The starting design is a 63-residue helical minibinder directed at a pseudouridine synthase RsuA/RluA-like domain-containing protein from Rhodopirellula sp. MGV. All structures and binding outcomes described here come from computational prediction, not measurement.

Target: MPHLPMNDSEIEVVWQCDCALAINKPYGVATQAPAGIDSVETQLIRQLSRHGEYLTFPHRLDRAVSGVLLVALTKRAARLLSGQFATRKTAKHYVAVVEGIVETDNQADVRWEDQLLKLPGKPQTQVVPPNTEGAKQAITDVRVLDQYPDEDRTRLALRPLTGRMHQLRVQCASRGTPIVGDQLYGASQSIQTDIGERILLHAEKLEFHNPSTGRRETAIAPCPF

Starting design: MDEIDDKEWNIRQIIRFLEIYLDYDFNKKEKKILYEILSKFNEDELEAILIIIFELMEEQEKR

Folding the sequences together gives this model.
Amino acid sequence: MPHLPMNDSEIEVVWQCDCALAINKPYGVATQAPAGIDSVETQLIRQLSRHGEYLTFPHRLDRAVSGVLLVALTKRAARLLSGQFATRKTAKHYVAVVEGIVETDNQADVRWEDQLLKLPGKPQTQVVPPNTEGAKQAITDVRVLDQYPDEDRTRLALRPLTGRMHQLRVQCASRGTPIVGDQLYGASQSIQTDIGERILLHAEKLEFHNPSTGRRETAIAPCPF
Amino acid sequence: MDEIDDKEWNIRQIIRFLEIYLDYDFNKKEKKILYEILSKFNEDELEAILIIIFELMEEQEKR
């Protein structure tokens, strides 16, 4: 077949209330895209029959990343959820597989603290020395989940405390262990499927406060790799 | 297949938060003008604008 048909498979909803959803974002699909290009936004509008109705994203995941993504269905939910990310009241839990062996001290958590600076004119960021002008702090708590010596790979639990552009990708790469599939940050190969490019980074769990009730919630999308 | 870049994301977020703060829905022409104006700022300036609007929204909610 010279062209595979695009599946209109439904995006999985993993949590909901009357004013908001959490989805399991598929990899290879941007959260939002320029007019005329398909995205999670346009797919959800069709799937939920919400043409002309409010739907927005209080945060985003990179195109090649899969996992839990919140969706606000009212302006009030958008305000409340966006505020939780801005004030660091959410807890984000990712799983990644990286190239190389990451050393562990009996599965103890390690904190990565870096200064990140966006590269001018490029969709990339870099780790820079302390006190570099314009740099922003990036903090991630890391735990080794498993090591695969025969494949020269490591499975990591990643809990970012900050939300800088490509934070997890660049922090892994700067340690010589880029995320598998992440050629932008130095992985040895890309992962291309019929759906699109992916990296082995998945937003497995998100803890937040319900915009209707104020109660603490957990949305989970199990890691598919 | 294309994804919006950080600058466009910030511009869209600023417009969205302005709609929330002002309780006003910009039409297509108004959004185009806002986009053109906001595009003249660099990414650091757009981030600062976004933070300011967020602080204004939080002050509005407390009252």
């Amino acid at each position: 077949m010279p062209h595979l048909p695009m599946n209109d498979s439904e995006i999985e909803v993993v949590w909901q209330c009357d004013c908001a959803l959490a989805i399991n974002k598929p990899y290879g699909v941007a959260t939002q895209a320029p007019a005329g290009i398909d995205s999670v936004e346009t797919q959800l509008i069709r799937q939920l029959s919400r043409h002309g109705e409010y739907l927005t994203f209080p945060h985003r995941l990179d195109r090649a990343v899969s996992g839990v993504l919140l969706v606000a269905l009212t302006k009030r939910a958008a305000r409340l959820l966006s505020g939780q990310f801005a004030t660091r009241k959410t807890a984000k839990h990712y799983v990644a597989v990286v190239e190389g062996i990451v050393e562990t001290d009996n599965q103890a958590d390690v904190r990565w603290e870096d200064q990140l600076l966006k590269l001018p004119g490029k969709p990339q960021t870099q780790v820079v020395p302390p006190n570099t002008e314009g740099a922003k702090q990036a903090i991630t708590d890391v735990r080794v989940l498993d090591q695969y010596p025969d494949e020269d790979r490591t499975r990591l639990a990643l809990r970012p405390l900050t939300g800088r552009m490509h934070q997890l990708r660049v922090q892994c790469a700067s340690r010589g262990t880029p995320i598998v599939g992440d050629q932008l940050y130095g992985a040895s190969q890309s992962i291309q499927t019929d759906i699109g490019e992916r990296i082995l980074l998945h937003a497995e769990k998100l803890e937040f406060h319900n915009p209707s009730t104020g109660r603490r919630e957990t949305a989970i999308a199990p890691c598919p790799f | 297949m294309d994804e919006i870049d950080d600058k466009e994301w910030n511009i869209r977020q600023i417009i969205r938060f302005l709609e929330i703060y002002l309780d006003y829905d910009f039409n297509k022409k108004e959004k185009k003008i806002l986009y053109e104006i906001l595009s003249k700022f660099n990414e650091d300036e757009l981030e600062a604008i976004l933070i300011i609007i967020f602080e204004l929204m939080e002050e509005q909610e407390k009252r």

The binder's N-terminal loop lies along the target's loop residues Ala30 to Ile37 and beside Arg63. On the binder's first helix, Asp6 pairs with the target's Arg60 and Lys118, Trp9 rests against Gln32, His59 and Arg60, and Phe17 and Ile20 meet the target helix spanning Lys75 to Ser82. From the binder's third helix, Glu43 and Glu47 form salt bridges to the target's Lys118 and Lys136.

## Trial 1: position 3

The first mutation puts tryptophan in place of the binder's Glu3, which lies against the target's Ala30 and Arg63 and hydrogen-bonds to the Arg63 backbone, close to the like charge of Asp62. It is predicted to diminish binding. The variant has no reliable placement, perhaps because the bulky indole cannot reproduce glutamate's hydrogen bond.

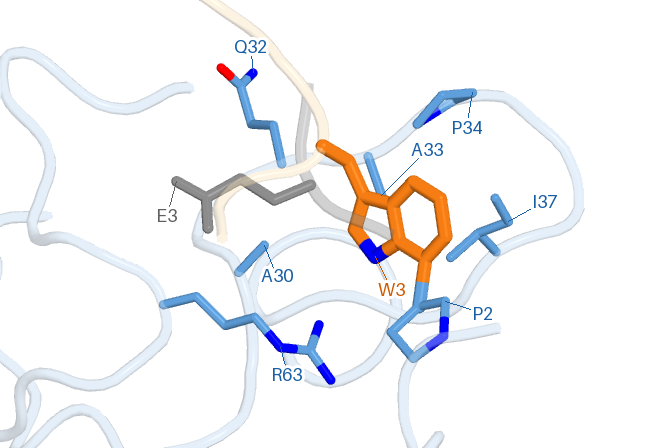
Tryptophan in place of Glu3 near the target's Ala30 and Arg63, with the old side chain gray, the new one orange and target residues blue. The close-ups each come from a single predicted structure, whose polar contacts are dashed; the text counts only contacts that most of the models share.

## Trial 2: position 3

Lysine in place of Glu3 reverses the charge beside the target's Asp62 and Arg63. Predicted binding again diminishes, and the binder's position is uncertain. Any attraction to Asp62 apparently fails to compensate: like tryptophan, lysine cannot accept a hydrogen bond through its side chain.

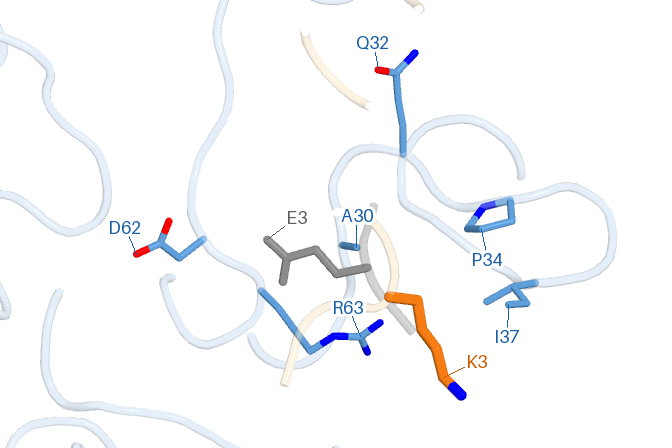
Lysine in place of Glu3, with the target's Asp62 and Arg63.

## Trial 3: positions 1 and 2

The binder receives glutamine in place of Met1, which grazes the target's Ile37 and Arg63, and leucine in place of Asp2, which rests on Ile37. The pair is predicted to boost binding and becomes the running best. Gln1 remains peripheral, while Leu2 meets both Ile37 and Arg63, although the binder's Glu3 leaves the target's Ala30. Leucine plausibly suits the hydrocarbon parts of these side chains, but its effect is not isolated.

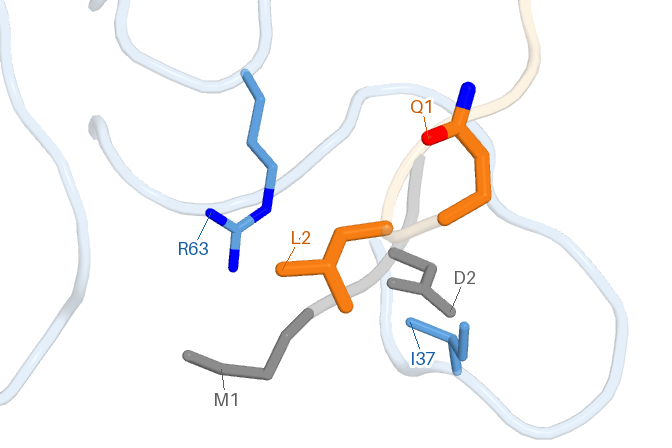
Glutamine in place of Met1 and leucine in place of Asp2, with the target's Ile37 and Arg63.

## Trial 4: positions 2, 4, 7 and 43

This trial places phenylalanine in place of Leu2, lysine in place of Ile4, arginine in place of Lys7 and asparagine in place of Glu43. Leu2 touches the target's Ile37 and Arg63, Ile4 lies on Gln32, Ala33 and Pro34, and Glu43 pairs with Lys118; Lys7 has no lasting partner. The set is predicted to diminish binding sharply, and no dependable arrangement emerges. Removing a salt bridge and putting charge on a largely nonpolar patch could both contribute.

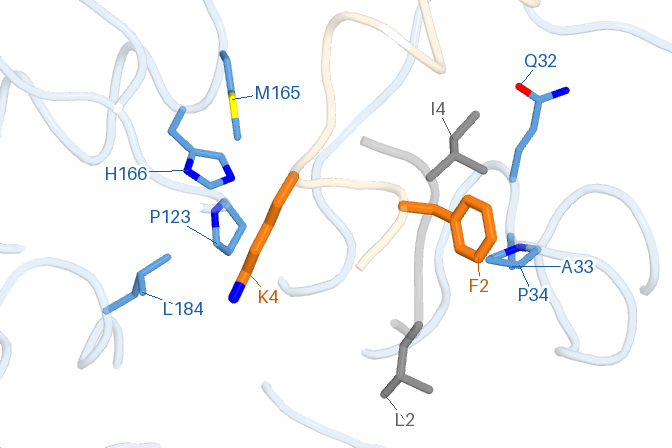
Lysine in place of Ile4 and phenylalanine in place of Leu2, laid onto the earlier design's pose, with the target's Gln32, Pro34 and Met165.

## Trial 5: position 16

Methionine in place of Arg16 alters a first-helix residue that touches and hydrogen-bonds to the target's Thr56. The prediction is a boost in binding, and Met16 is carried forward. It stays against Thr56 without the hydrogen bond, and the binder's Ile20 now reaches the target's Ala78. A flexible nonpolar chain may fit better here than a charge that is costly to shield from water.

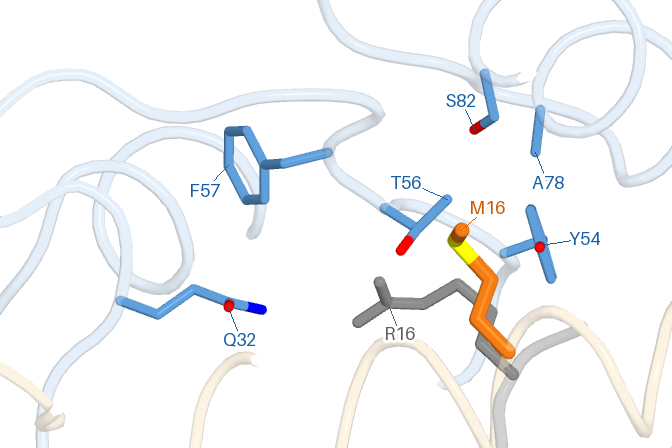
Methionine in place of Arg16, with the target's Thr56, Phe57 and Ala78.

## Trial 6: position 12

The binder's Arg12 forms a salt bridge with the target's Glu41 in the running best. Tyrosine in place of Arg12 is predicted to diminish binding greatly. Tyr12 finds no stable partner, and the binder's Ile4, Trp9 and Ile20 lose contact with the target's Pro34, Gln32 and Ala78, respectively. The charge pair probably helps seat the whole helix.

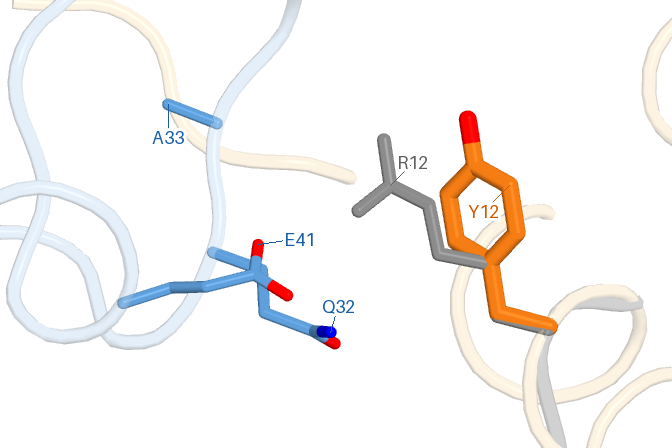
Tyrosine in place of Arg12, with the target's Gln32, Ala33 and Glu41.

## Trial 7: position 45

Glutamine in place of Glu45 neutralizes a third-helix residue with no persistent target contact. Predicted binding is essentially unchanged, and Glu45 stays. Glutamine is equally detached, suggesting that this charge matters little to the interface.

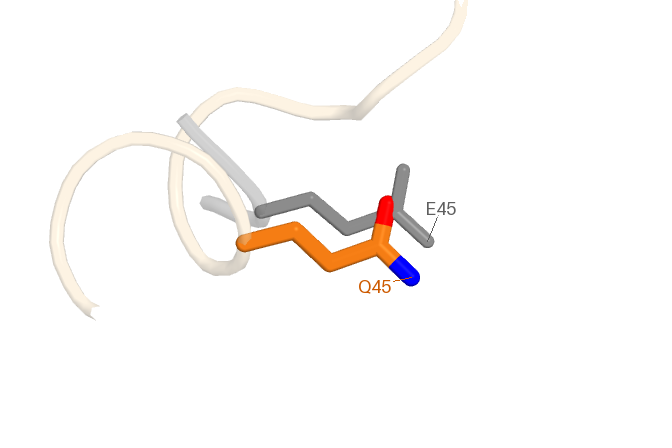
Glutamine in place of Glu45, with no target residue close enough to draw.

## Trial 8: positions 16 and 23

Serine in place of Met16, which rests on the target's Thr56, accompanies glutamate in place of Asp23, which brushes the target's Lys75. Together they are predicted to diminish binding. Ser16 hydrogen-bonds to the target's Tyr54 but leaves Thr56, Glu23 holds no contact, and the binder's Ile4 and Ile20 slip off Pro34 and Ala78. Serine may be too small to fill the space, though either mutation could be responsible.

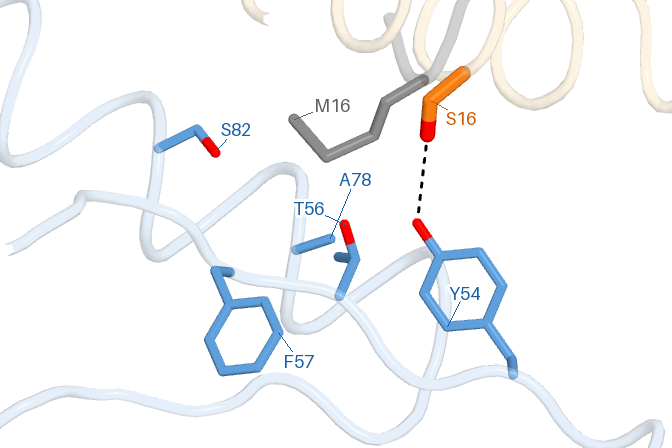
Serine in place of Met16, with the target's Tyr54 and Thr56.

## Trial 9: position 25

Asparagine in place of Asp25 modifies a binder loop residue that forms a salt bridge with the target's Lys75. Binding is predicted to hold steady, so the running best stands. Asn25 hydrogen-bonds to the same lysine, which suggests that a neutral partner of similar shape suffices.

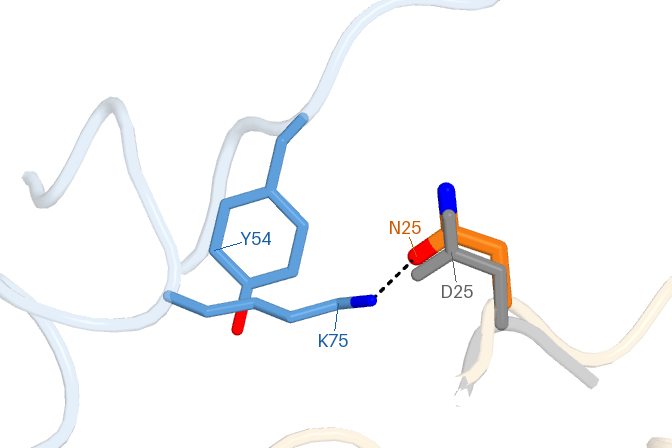
Asparagine in place of Asp25, with the target's Tyr54 and Lys75.

## Trial 10: positions 4 and 19

Lysine in place of Ile4 is now combined with aspartate in place of Glu19. Ile4 covers the target's Gln32 to Pro34, with a backbone hydrogen bond to Gln32, whereas Glu19 only skims the target's Tyr54 and Lys75. Predicted binding diminishes steeply, leaving no credible docked position. Lys4, shared with trial 4, is the likelier cause, although it is never tested alone.

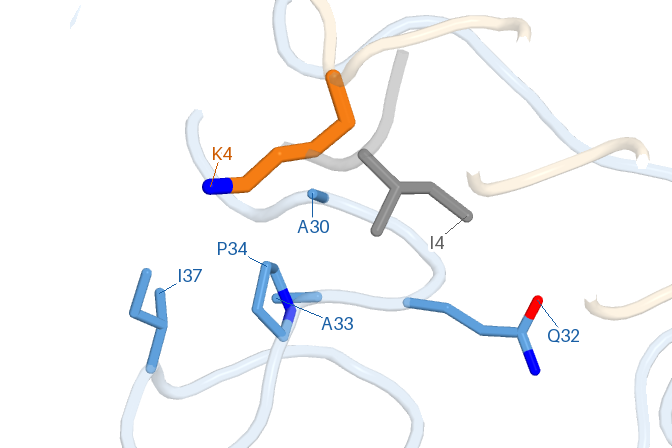
Lysine in place of Ile4, with the target's Gln32, Ala33 and Pro34.

## Trial 11: positions 3, 4, 5 and 21

The mutations are arginine in place of Glu3, phenylalanine in place of Ile4, alanine in place of Asp5 and glutamine in place of Tyr21. Glu3 holds the target's Arg63 and Ile4 its Gln32 to Pro34, while Asp5 and Tyr21 lightly touch its Arg60 and Arg79, respectively. The combination is predicted to diminish binding severely, and the binder cannot be placed with confidence. This agrees with the earlier replacements of Glu3, and an aromatic ring may also crowd position 4.

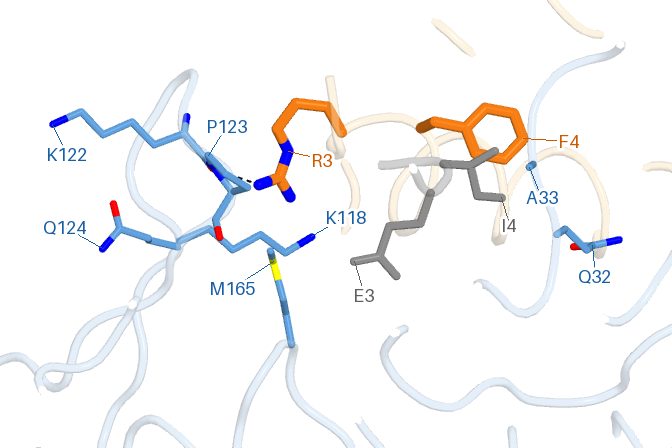
Phenylalanine in place of Ile4 and arginine in place of Glu3, with the target's Gln32, Lys118 and Met165.

## Trial 12: position 60

Near the end of the binder's third helix, Gln60 hydrogen-bonds to the target's Arg79. With leucine in place of Gln60, binding is predicted to diminish. Leu60 makes no sustained contact, and the binder's Ile20 loses the target's Ala78. The arginine seems to favor a polar partner at this position.

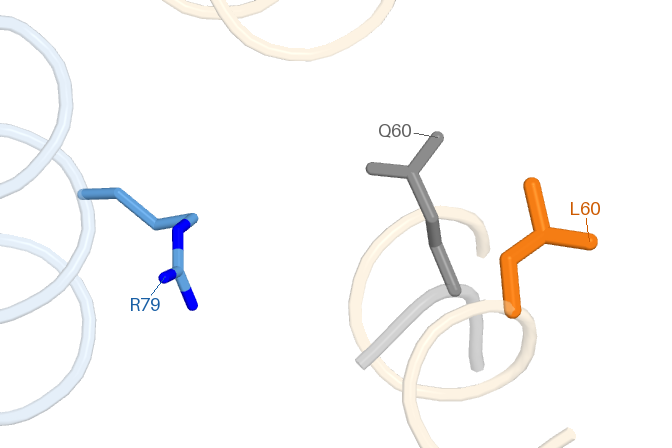
Leucine in place of Gln60, with the target's Arg79.

## Trial 13: positions 25 and 54

Histidine in place of Asp25, the partner of the target's Lys75, comes with leucine in place of the binder's Phe54, which covers the target's Gly83, Ala86 and Thr87. The pair is predicted to diminish binding substantially. His25 disengages and Leu54 only grazes Ala86. Leucine probably covers this shallow helical surface less well than a flat ring, but losing the lysine contact may matter too.

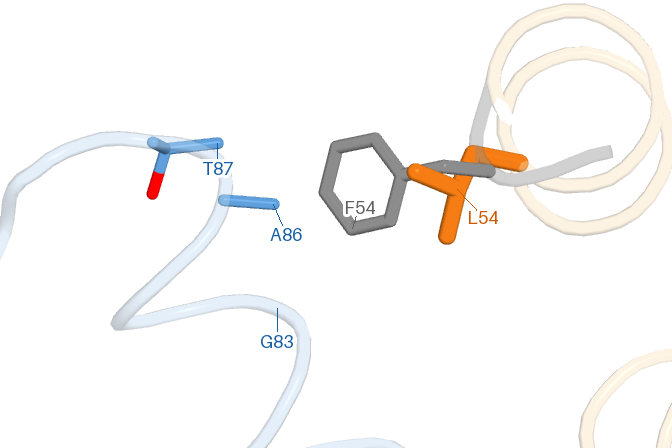
Leucine in place of Phe54, with the target's Gly83, Ala86 and Thr87.

## Trial 14: position 2

Tryptophan in place of Leu2 enlarges a side chain that leans on the target's Arg63. Diminished binding is predicted. Trp2 touches both Ile37 and Arg63, and the binder's Glu3 regains the target's Ala30, so the contacts do not explain the decline.

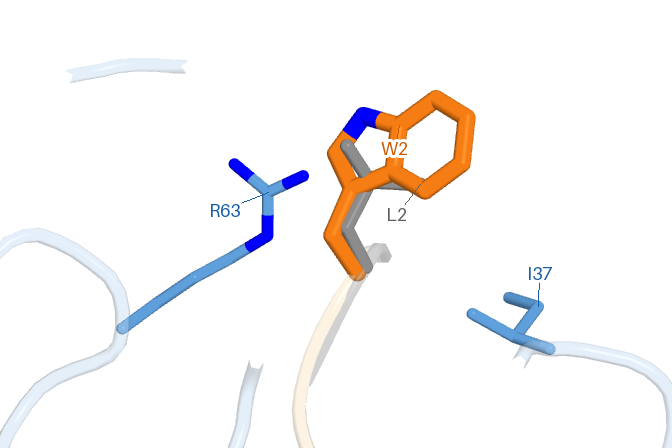
Tryptophan in place of Leu2, with the target's Ile37 and Arg63.

## Trial 15: position 5

Serine in place of Asp5 changes the residue just before the binder's first helix, in marginal contact with the target's Arg60. The mutation is predicted to boost binding and joins the running best. Ser5 touches Arg60 just as lightly, leaving the gain unexplained by contacts. Serine often caps helix starts, but so does aspartate.

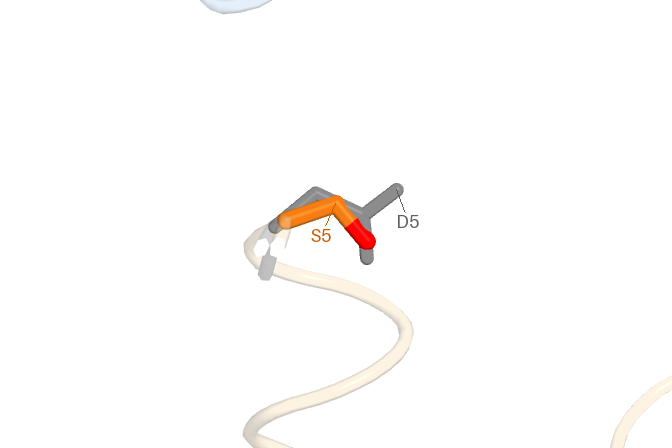
Serine in place of Asp5, with no target residue close enough to draw.

## Trial 16: positions 25 and 58

Asparagine in place of Asp25, opposite the target's Lys75, returns alongside isoleucine in place of Glu58, which has no regular target contact. Predicted binding stays about level, and neither is adopted. A hydrogen bond again replaces the Lys75 salt bridge, and Ile58 remains off the interface. The binder's Glu61 loses a salt bridge to the target's Arg76 at no evident cost.

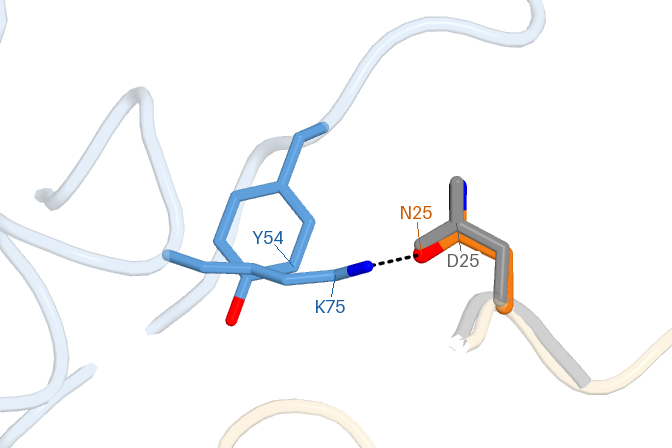
Asparagine in place of Asp25, with the target's Tyr54 and Lys75.

## Trial 17: positions 4, 24, 25 and 53

The binder takes leucine in place of Ile4, valine in place of Tyr24, asparagine in place of Asp25 and valine in place of Ile53. Ile4 lies on the target's Gln32 to Pro34, Tyr24 brushes Lys75, Asp25 pairs with that lysine, and Ile53 has no settled contact. The set is predicted to boost binding and becomes the running best.

Leu4 covers the same patch, its backbone now hydrogen-bonding to the target's Arg60 instead of Gln32. The Val24 backbone and Asn25 both hydrogen-bond to Lys75, while Val53 stays uninvolved. Since Asn25 alone made little difference, the gain may come from the rearranged backbone contacts, though no single mutation can be credited.

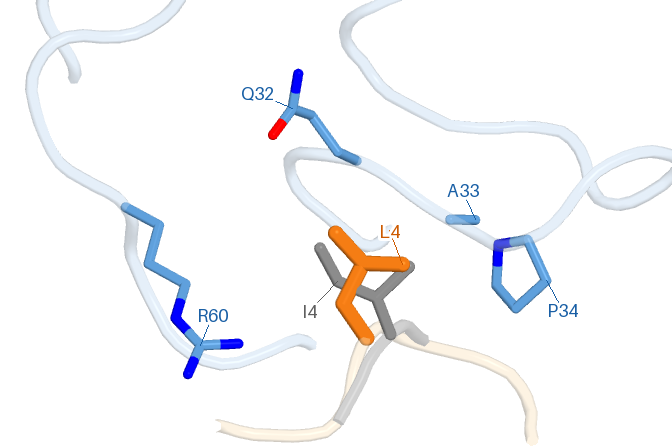
Leucine in place of Ile4, with the target's Gln32, Ala33, Pro34 and Arg60.

## Trial 18: positions 6 and 57

Glutamate in place of Asp6 is paired with isoleucine in place of the binder's Met57. Asp6 bridges the target's Arg60 and Lys118 and touches Met165, while Met57 rests on the target's Arg79. No appreciable change in binding is predicted, and the running best is retained. Glu6 keeps the Arg60 salt bridge but loses that to Lys118, and Ile57 still meets Arg79. These conservative changes seem to preserve enough of the original chemistry.

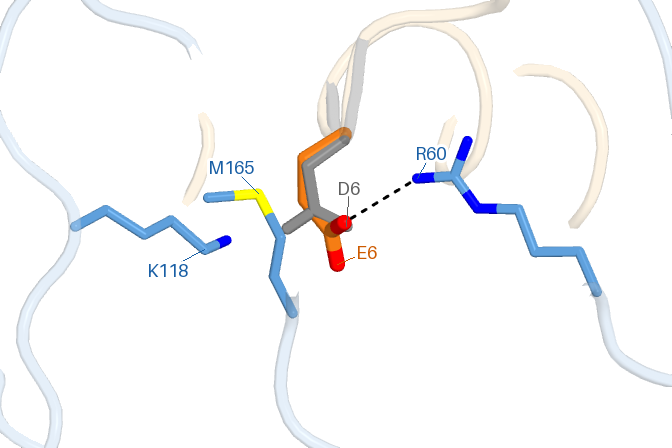
Glutamate in place of Asp6, with the target's Arg60, Lys118 and Met165.

## The resulting design and the target's preferences

The best design overall comes from trial 17 and carries Gln1, Leu2, Leu4, Ser5, Met16, Val24, Asn25 and Val53. Its interface is modelled with confidence, and its predicted binding is far better than that of the starting design.

Final design: QLELSDKEWNIRQIIMFLEIYLDVNFNKKEKKILYEILSKFNEDELEAILIIVFELMEEQEKR

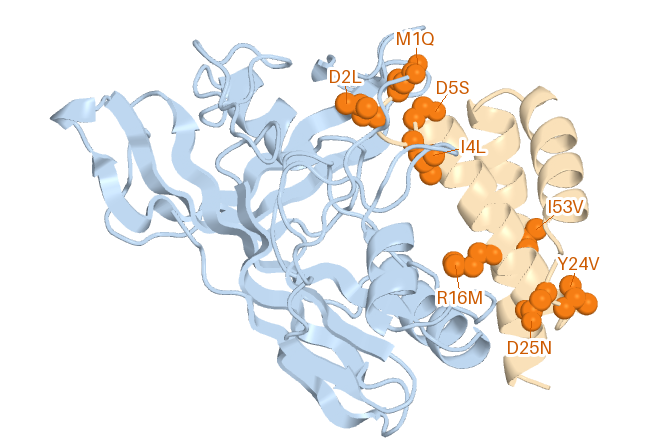
The final complex, with the target pale blue, the binder pale orange and side chains that differ from the start as orange spheres.

The predictions favor moderately sized nonpolar side chains at binder positions 2, 4 and 16: leucine against the target's Ile37 and Arg63, leucine against Gln32 to Pro34, and methionine against Thr56. They also favor serine at position 5 and, less certainly, keeping the binder's Phe54 over the target's Gly83 and Ala86. The binder's Trp9, Phe17, Ile20 and Glu47 remain at the interface but were never varied.

Among polar contacts, the predictions favor the binder's Glu3 at the target's Arg63, Arg12 at Glu41, and Gln60 near Arg79. Either acid serves at binder position 6 beside the target's Arg60, and aspartate or asparagine at position 25 beside Lys75. They disfavor replacing Glu3 or Arg12, tryptophan at position 2 and leucine at position 60. On evidence from combined mutations only, they also argue against lysine or phenylalanine at position 4, serine at 16, histidine at 25 and loss of the acid at 43.